# Shaping a minibinder for an SsgA family regulator

The target was an SsgA family sporulation/cell division regulator from an unclassified Streptomyces.

Target sequence: MSPLLEFPLQARLVTPPATRRIPALLCYDRHDPLAVRAVFPAPPELEAPDTVWIFGRELLEVGLHAPAGIGDVHVRPCGPDRTAVELHAPEGMALIEFGTLELRRFLWRSYALVPQGQEHHNLGLDQDLTELLRRPLQG

Starting minibinder: MKLKIRVRGKTVYTIPLEDLLYVRLYDNGTVIIYTKNGNVITTKADNIELEGPKEVVDKIKEIIKKR

Backbone model:
């Protein structure tokens, strides 16, 4: 079984008054079982790197049913078959809409790699906490 | 004992250590925090600190190193 799930899909970037279809790639790695990655390719004409956001898998799961998230990533239902992901950066907020069924399919495939609720079985939590506590250290 | 997350030069999140379930730091500066009450915090952090009495902070760091 491959350790990496890559799930391409189409999303909507909401830039009022317009909405624009954009490609996206959702990624899940069994060696990082609490997180998902959303990759948004840069338009070729801009010659810029792809945008990558890392956020909790549980955030995506809960956000299909109710507003979820604290900080820079928020997920919420935004219609009968649509789910909104808000991405907050210093330069502004991006509102991305996905099909709820496509997000559910991604999550189900990710659960085949690491079942929901069993994420701790694949984690090095003590090592990550140690590293986190070492890195204060620039402040 | 508290974990302090600094974003853009300000302390934005202060989380009691007893409330932490999981924490992950990523190479791009992203921090993901799961709390025991089910909240998921995602942020780009400048700095992360452990706050508390020095004796207690030092003991926790020793315990973590031994694991």
């Amino acid at each position: 079984m491959s350790p990496l799930l890559e799930f391409p899909l189409q999303a909507r970037l909401v830039t009022p008054p317009a909405t624009r279809r954009i490609p996206a790639l959702l990624c899940y790695d069994r060696h990082d079982p609490l997180a998902v990655r959303a990759v948004f390719p840069a338009p070729p004409e801009l010659e810029a790197p792809d945008t990558v956001w890392i956020f909790g898998r549980e955030l995506l799961e809960v956000g299909l049913h109710a507003p979820a998230g604290i900080g820079d990533v928020h997920v919420r239902p935004c219609g009968p078959d649509r789910t909104a992901v808000e991405l907050h950066a210093p330069e502004g907020m991006a509102l991305i809409e996905f099909g709820t069924l496509e997000l559910r399919r991604f999550l189900w495939r990710s659960y085949a790699l690491v079942p929901q609720g069993q994420e701790h079985h694949n984690l090095g939590l003590d090592q990550d906490l140690t590293e986190l506590l070492r890195r204060p250290l620039q402040g | 004992m508290k974990l302090k997350i600094r974003v853009r030069g300000k302390t934005v999140y202060t989380i009691p250590l007893e409330d932490l379930l999981y924490v992950r730091l990523y190479d791009n500066g992203t921090v993901i925090i799961y709390t025991k009450n089910g909240n998921v915090i995602t942020t780009k952090a400048d700095n992360i600190e452990l706050e508390g009495p020095k004796e207690v902070v030092d003991k926790i760091k020793e315990i973590i190193k031994k694991r």

All structures and binding effects were predicted from modelled interfaces, not measured.

## The binder's sheet

The first variant, V7I, lengthened a valine on strand 1 that had no stable contact with the target. In the prediction, it behaved as an improved binder and replaced the starting design as the baseline. Ile7 just reached the target's Gly71 and Asp72, while the binder's Tyr22 left target His120. The extra carbon may have improved the fit against the target loop.

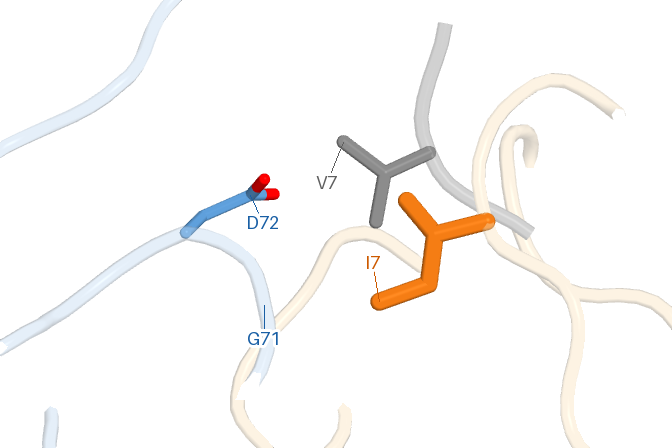
V7I near target Gly71 and Asp72, with the old binder laid onto the new pose, the old side chain gray, the new one orange and target residues blue. Here and below, any dashes link polar atoms that lie close in one sampled model; a bond that most other predictions lack is treated as absent in the text.

L21K put a charge on strand 3, where Leu21 had no lasting target contact. After this change, the predicted affinity was higher, and the baseline now carried V7I+L21K. Lys21 did not engage the target either, although the binder's Tyr26 gained contact with target Ala35. Any benefit was probably indirect.

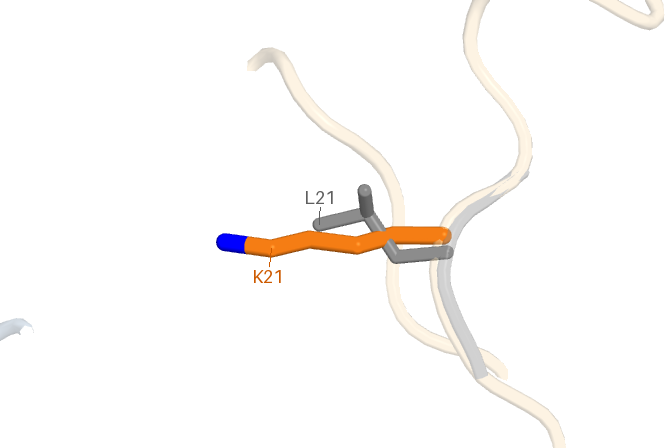
L21K, with no target residue close enough to be drawn.

T42I altered strand 5, where Thr42 formed backbone hydrogen bonds with the target's Ile70 and Asp72 and rested against its Val73. Per the model, the change probably lowered affinity sharply. Ile42 kept these contacts and added target Phe55, so the contacts alone did not explain the loss. Threonine's smaller size or its hydroxyl may have suited this closely paired strand.

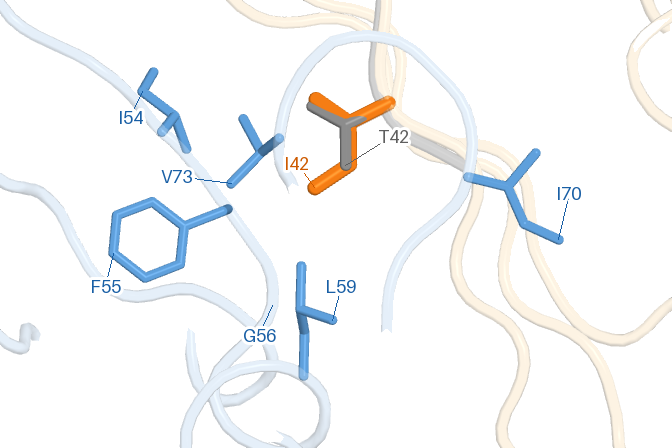
T42I among target Ile54, Phe55, Gly56, Leu59, Ile70 and Val73.

## The binder's helix

K59I replaced a helix lysine that lay against the target's Asp128 and Leu129 and formed a salt bridge with that aspartate. The variant was expected to bind far less avidly than the baseline. Ile59 had no steady partner, and the pose shifted. The binder's Tyr34 gained hydrogen bonds to the target backbone, but its Arg8 lost a salt bridge to target Asp72. The lysine had probably helped hold the binder in position.

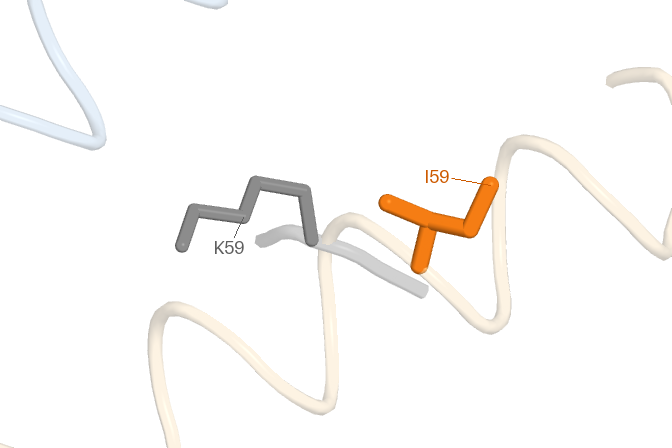
K59I, with the old binder laid onto the new pose and no target residue near enough to show.

K59L exchanged the same salt-bridging lysine for leucine. The predicted outcome was a binder likely much looser than the baseline. Leu59 also failed to engage the target, and the pose moved again, with the binder's Arg24 now pairing with target Asp128. Leucine generally suits helices better than isoleucine, so the shared loss pointed to the missing charge and reach of lysine more than to helix stability.

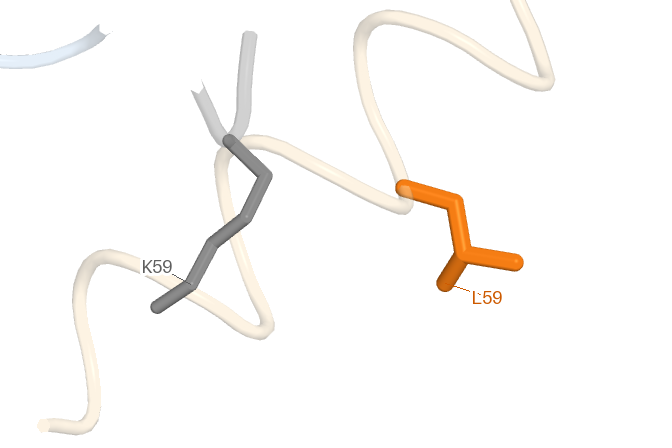
K59L, with the old binder overlaid on the new pose and no target residue within drawing range.

## Contacts around target Ile54 and Asp72

I32T changed a strand 4 residue that nestled against the target's Ile54 and Phe55. It behaved in the model as a severely compromised binder. Thr32 kept no consistent target contact. Both side chains branch near the backbone, but threonine was probably too short and polar to cover this hydrophobic patch.

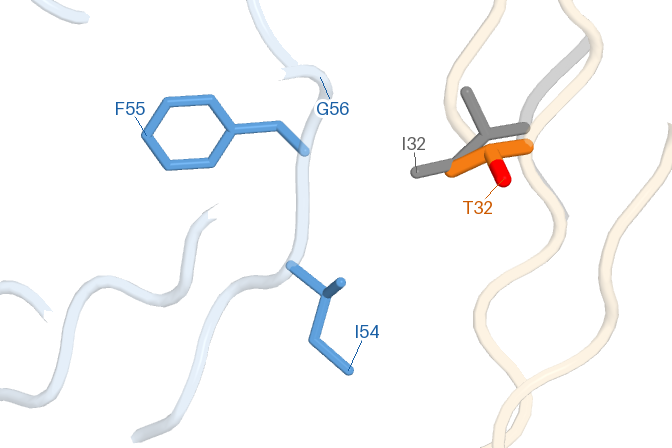
I32T beside target Ile54, Phe55 and Gly56.

R8A trimmed the binder's loop arginine that paired with target Asp72. After the change, the computed affinity was much lower. Ala8 offered no replacement contact, and a new salt bridge between binder Glu55 and target Arg135 evidently did not compensate. A long, positive side chain seemed valuable beside this acidic residue.

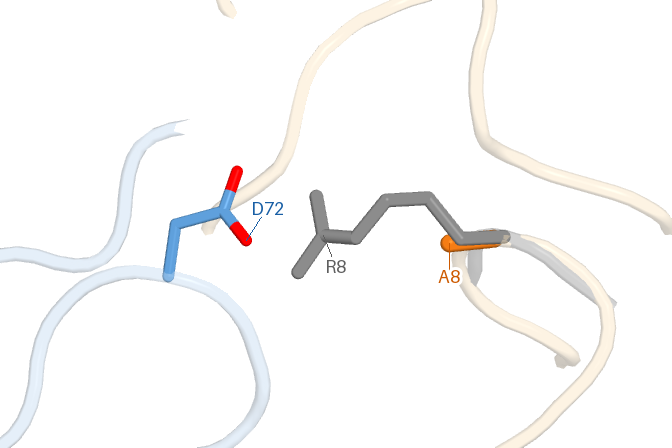
R8A near target Asp72.

I7V restored the original valine in place of the isoleucine that grazed target Gly71 and Asp72. This binder was expected to hold the target less avidly than the baseline. Val7 lost that light contact, the pose shifted, and the binder's Arg8 parted from target Asp72. The preference for isoleucine thus persisted with Lys21 present, perhaps because it steadied the neighboring arginine loop.

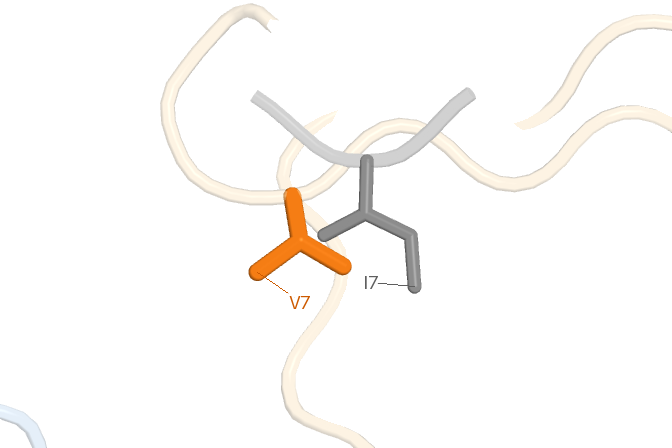
I7V, with the old binder laid onto the new pose and no target residue close enough to appear.

## The binder's loops

N28G removed a loop side chain that leaned on target Ile54. The modelled result was a binder likely looser than the baseline. Gly28 made no stable contact, and the binder settled into a different pose, gaining contacts with target Asp128, Leu132 and Arg135 but losing the salt bridge to target Asp72. Lost packing and glycine's flexibility could both have contributed.

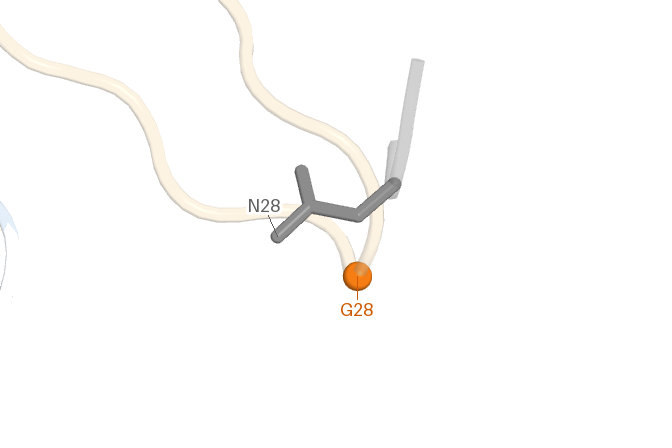
N28G, with the old binder superimposed on the new pose and no target residue in drawing range.

P53A changed the loop before the binder's helix, where Pro53 only brushed target Gln138. The variant behaved as a much weaker binder in the prediction. Ala53 had no regular target partner, and in the shifted pose the binder's Arg8, Val12 and Tyr26 lost their respective contacts with target Asp72, Ile70 and Ala35. Because proline restricts the backbone, its value probably lay in shaping the loop.

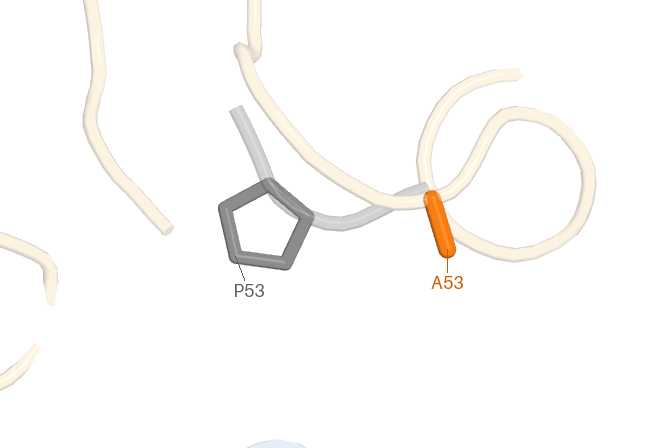
P53A, with the old binder laid onto the new pose and no target residue near enough to draw.

## The strand pairing and the adjoining sheet

I41V shortened a strand 5 residue that sat against target Ile70. After this change, the predicted affinity was about the same, and the baseline kept Ile41. Val41 still met target Ile70, suggesting that either branched hydrophobic side chain was adequate. A hydrogen bond from binder Tyr26 to target Asp32 disappeared without evident cost.

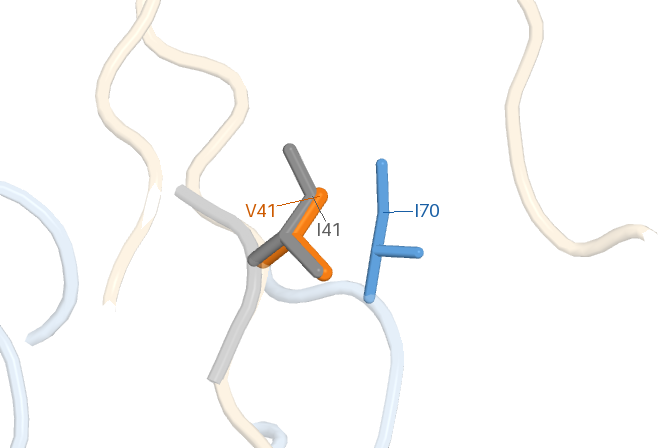
I41V against target Ile70.

Y22I replaced the strand 3 tyrosine that contacted the target's Leu34 and Leu125. According to the model, it probably reduced affinity greatly. Ile22 retained target Leu34 but met His120 in place of Leu125, and the pose shifted, breaking the salt bridge from binder Arg8. The broad aromatic ring may have spanned the target's leucines in a way that isoleucine could not.

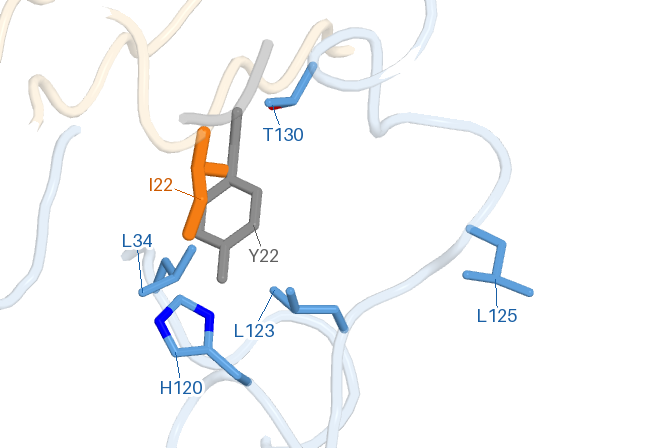
Y22I among target Leu34, His120, Leu123, Leu125 and Thr130.

T42F returned to the strand 5 threonine that paired with the backbone of target Ile70 and Asp72 and touched target Val73. The variant was predicted to bind far less avidly than the baseline. Phe42 merely skimmed target Asp72, while the binder's Ile41 took up a backbone bond to target Ile70, suggesting a rearranged pairing. Together with T42I, this implied that position 42 tolerated larger hydrophobic side chains poorly.

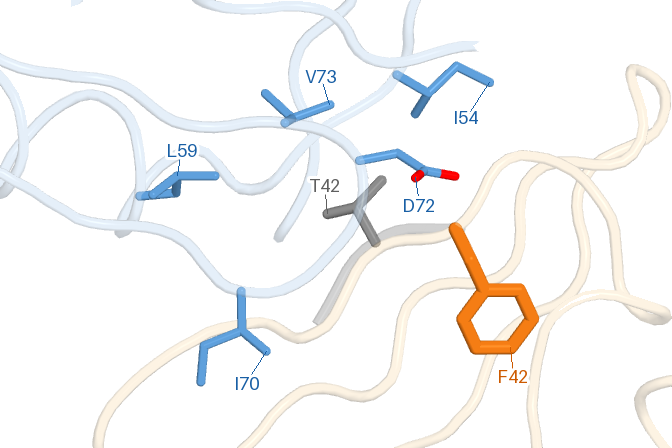
T42F among target Ile54, Leu59, Ile70, Asp72 and Val73.

V40M lengthened the loop residue just before strand 5, where Val40 touched target Leu59 and formed a backbone hydrogen bond with target Ile70. The computed outcome was a binder likely looser than the baseline. Met40 preserved the bond but lay against target Gly56 instead of Leu59. The long, flexible side chain may have fitted awkwardly here.

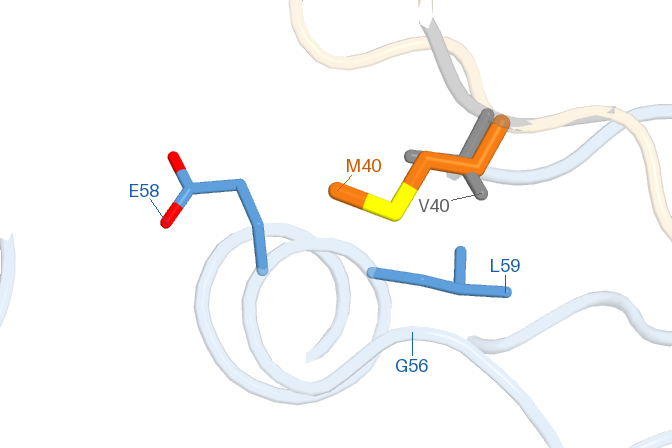
V40M near target Gly56, Glu58 and Leu59.

I7T introduced a hydroxyl on strand 1, where Ile7 lightly touched target Gly71 and Asp72. It behaved as a badly compromised binder in the model. Thr7 kept only a glancing contact with target Asp72, and the binder's Thr43 lost its hydrogen bond to that aspartate. Since valine had also fared worse than isoleucine, both length and hydrophobic character probably mattered.

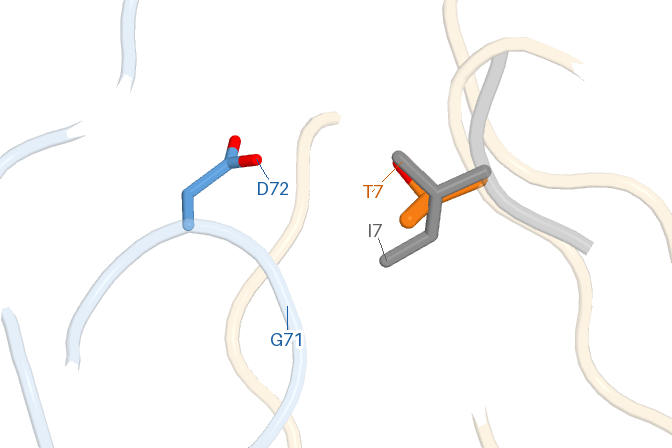
I7T beside target Gly71 and Asp72.

V40S placed a small polar residue where the binder's Val40 met target Leu59 and bonded to the backbone of target Ile70. After this change, the predicted affinity was higher, and it joined the baseline. Ser40 kept the backbone bond but gave up the leucine contact. Its neighbor Asn39 gained a hydrogen bond to the backbone of target Gly69, while the binder's Tyr26 and Tyr34 lost theirs to target Asp32 and Leu34. With methionine worse than valine and serine better, a smaller, more polar side chain may have let the loop settle against the target.

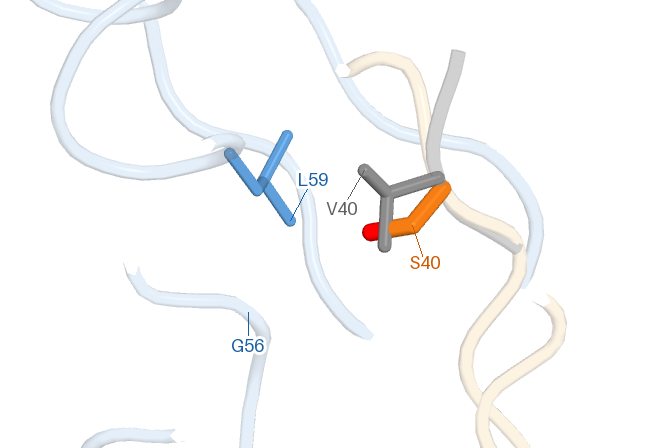
V40S near target Gly56 and Leu59.

## The whole interface

The best design carried V7I+L21K+V40S. It had a confidently modelled interface and was predicted to bind far better than the starting design.

Final sequence: MKLKIRIRGKTVYTIPLEDLKYVRLYDNGTVIIYTKNGNSITTKADNIELEGPKEVVDKIKEIIKKR

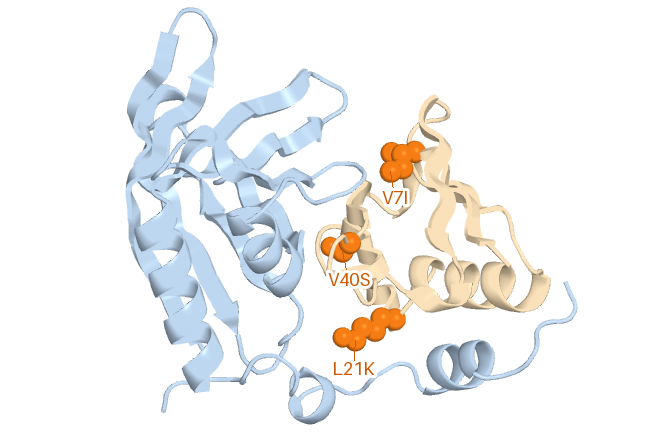
The whole final complex, with the target pale blue, the binder pale orange and the side chains changed by V7I+L21K+V40S as orange spheres.

The predictions favored a binder that paired its backbone with the target loop from Ile70 to Asp72. On the binder, this worked best with a small polar serine at 40, isoleucine or valine at 41, and threonine at 42, supported by isoleucine at 7. They also favored long, positive side chains at binder positions 8 and 59, with Arg8 facing target Asp72 and Lys59 facing target Asp126 and Asp128.

For hydrophobic contact, the models preferred the binder's Ile32 against target Ile54 and Phe55, and its aromatic Tyr22 against target Leu34 and Leu125. They also preferred keeping Asn28 and Pro53 in the binder's loops, and lysine over leucine at 21, although that residue had no steady target partner.

The changes to avoid, by these predictions, were removing either positive charge at 8 or 59, placing larger hydrophobic residues at 40 or 42, shrinking the side chains at 7, 22 or 32, and making the loops at 28 or 53 more flexible.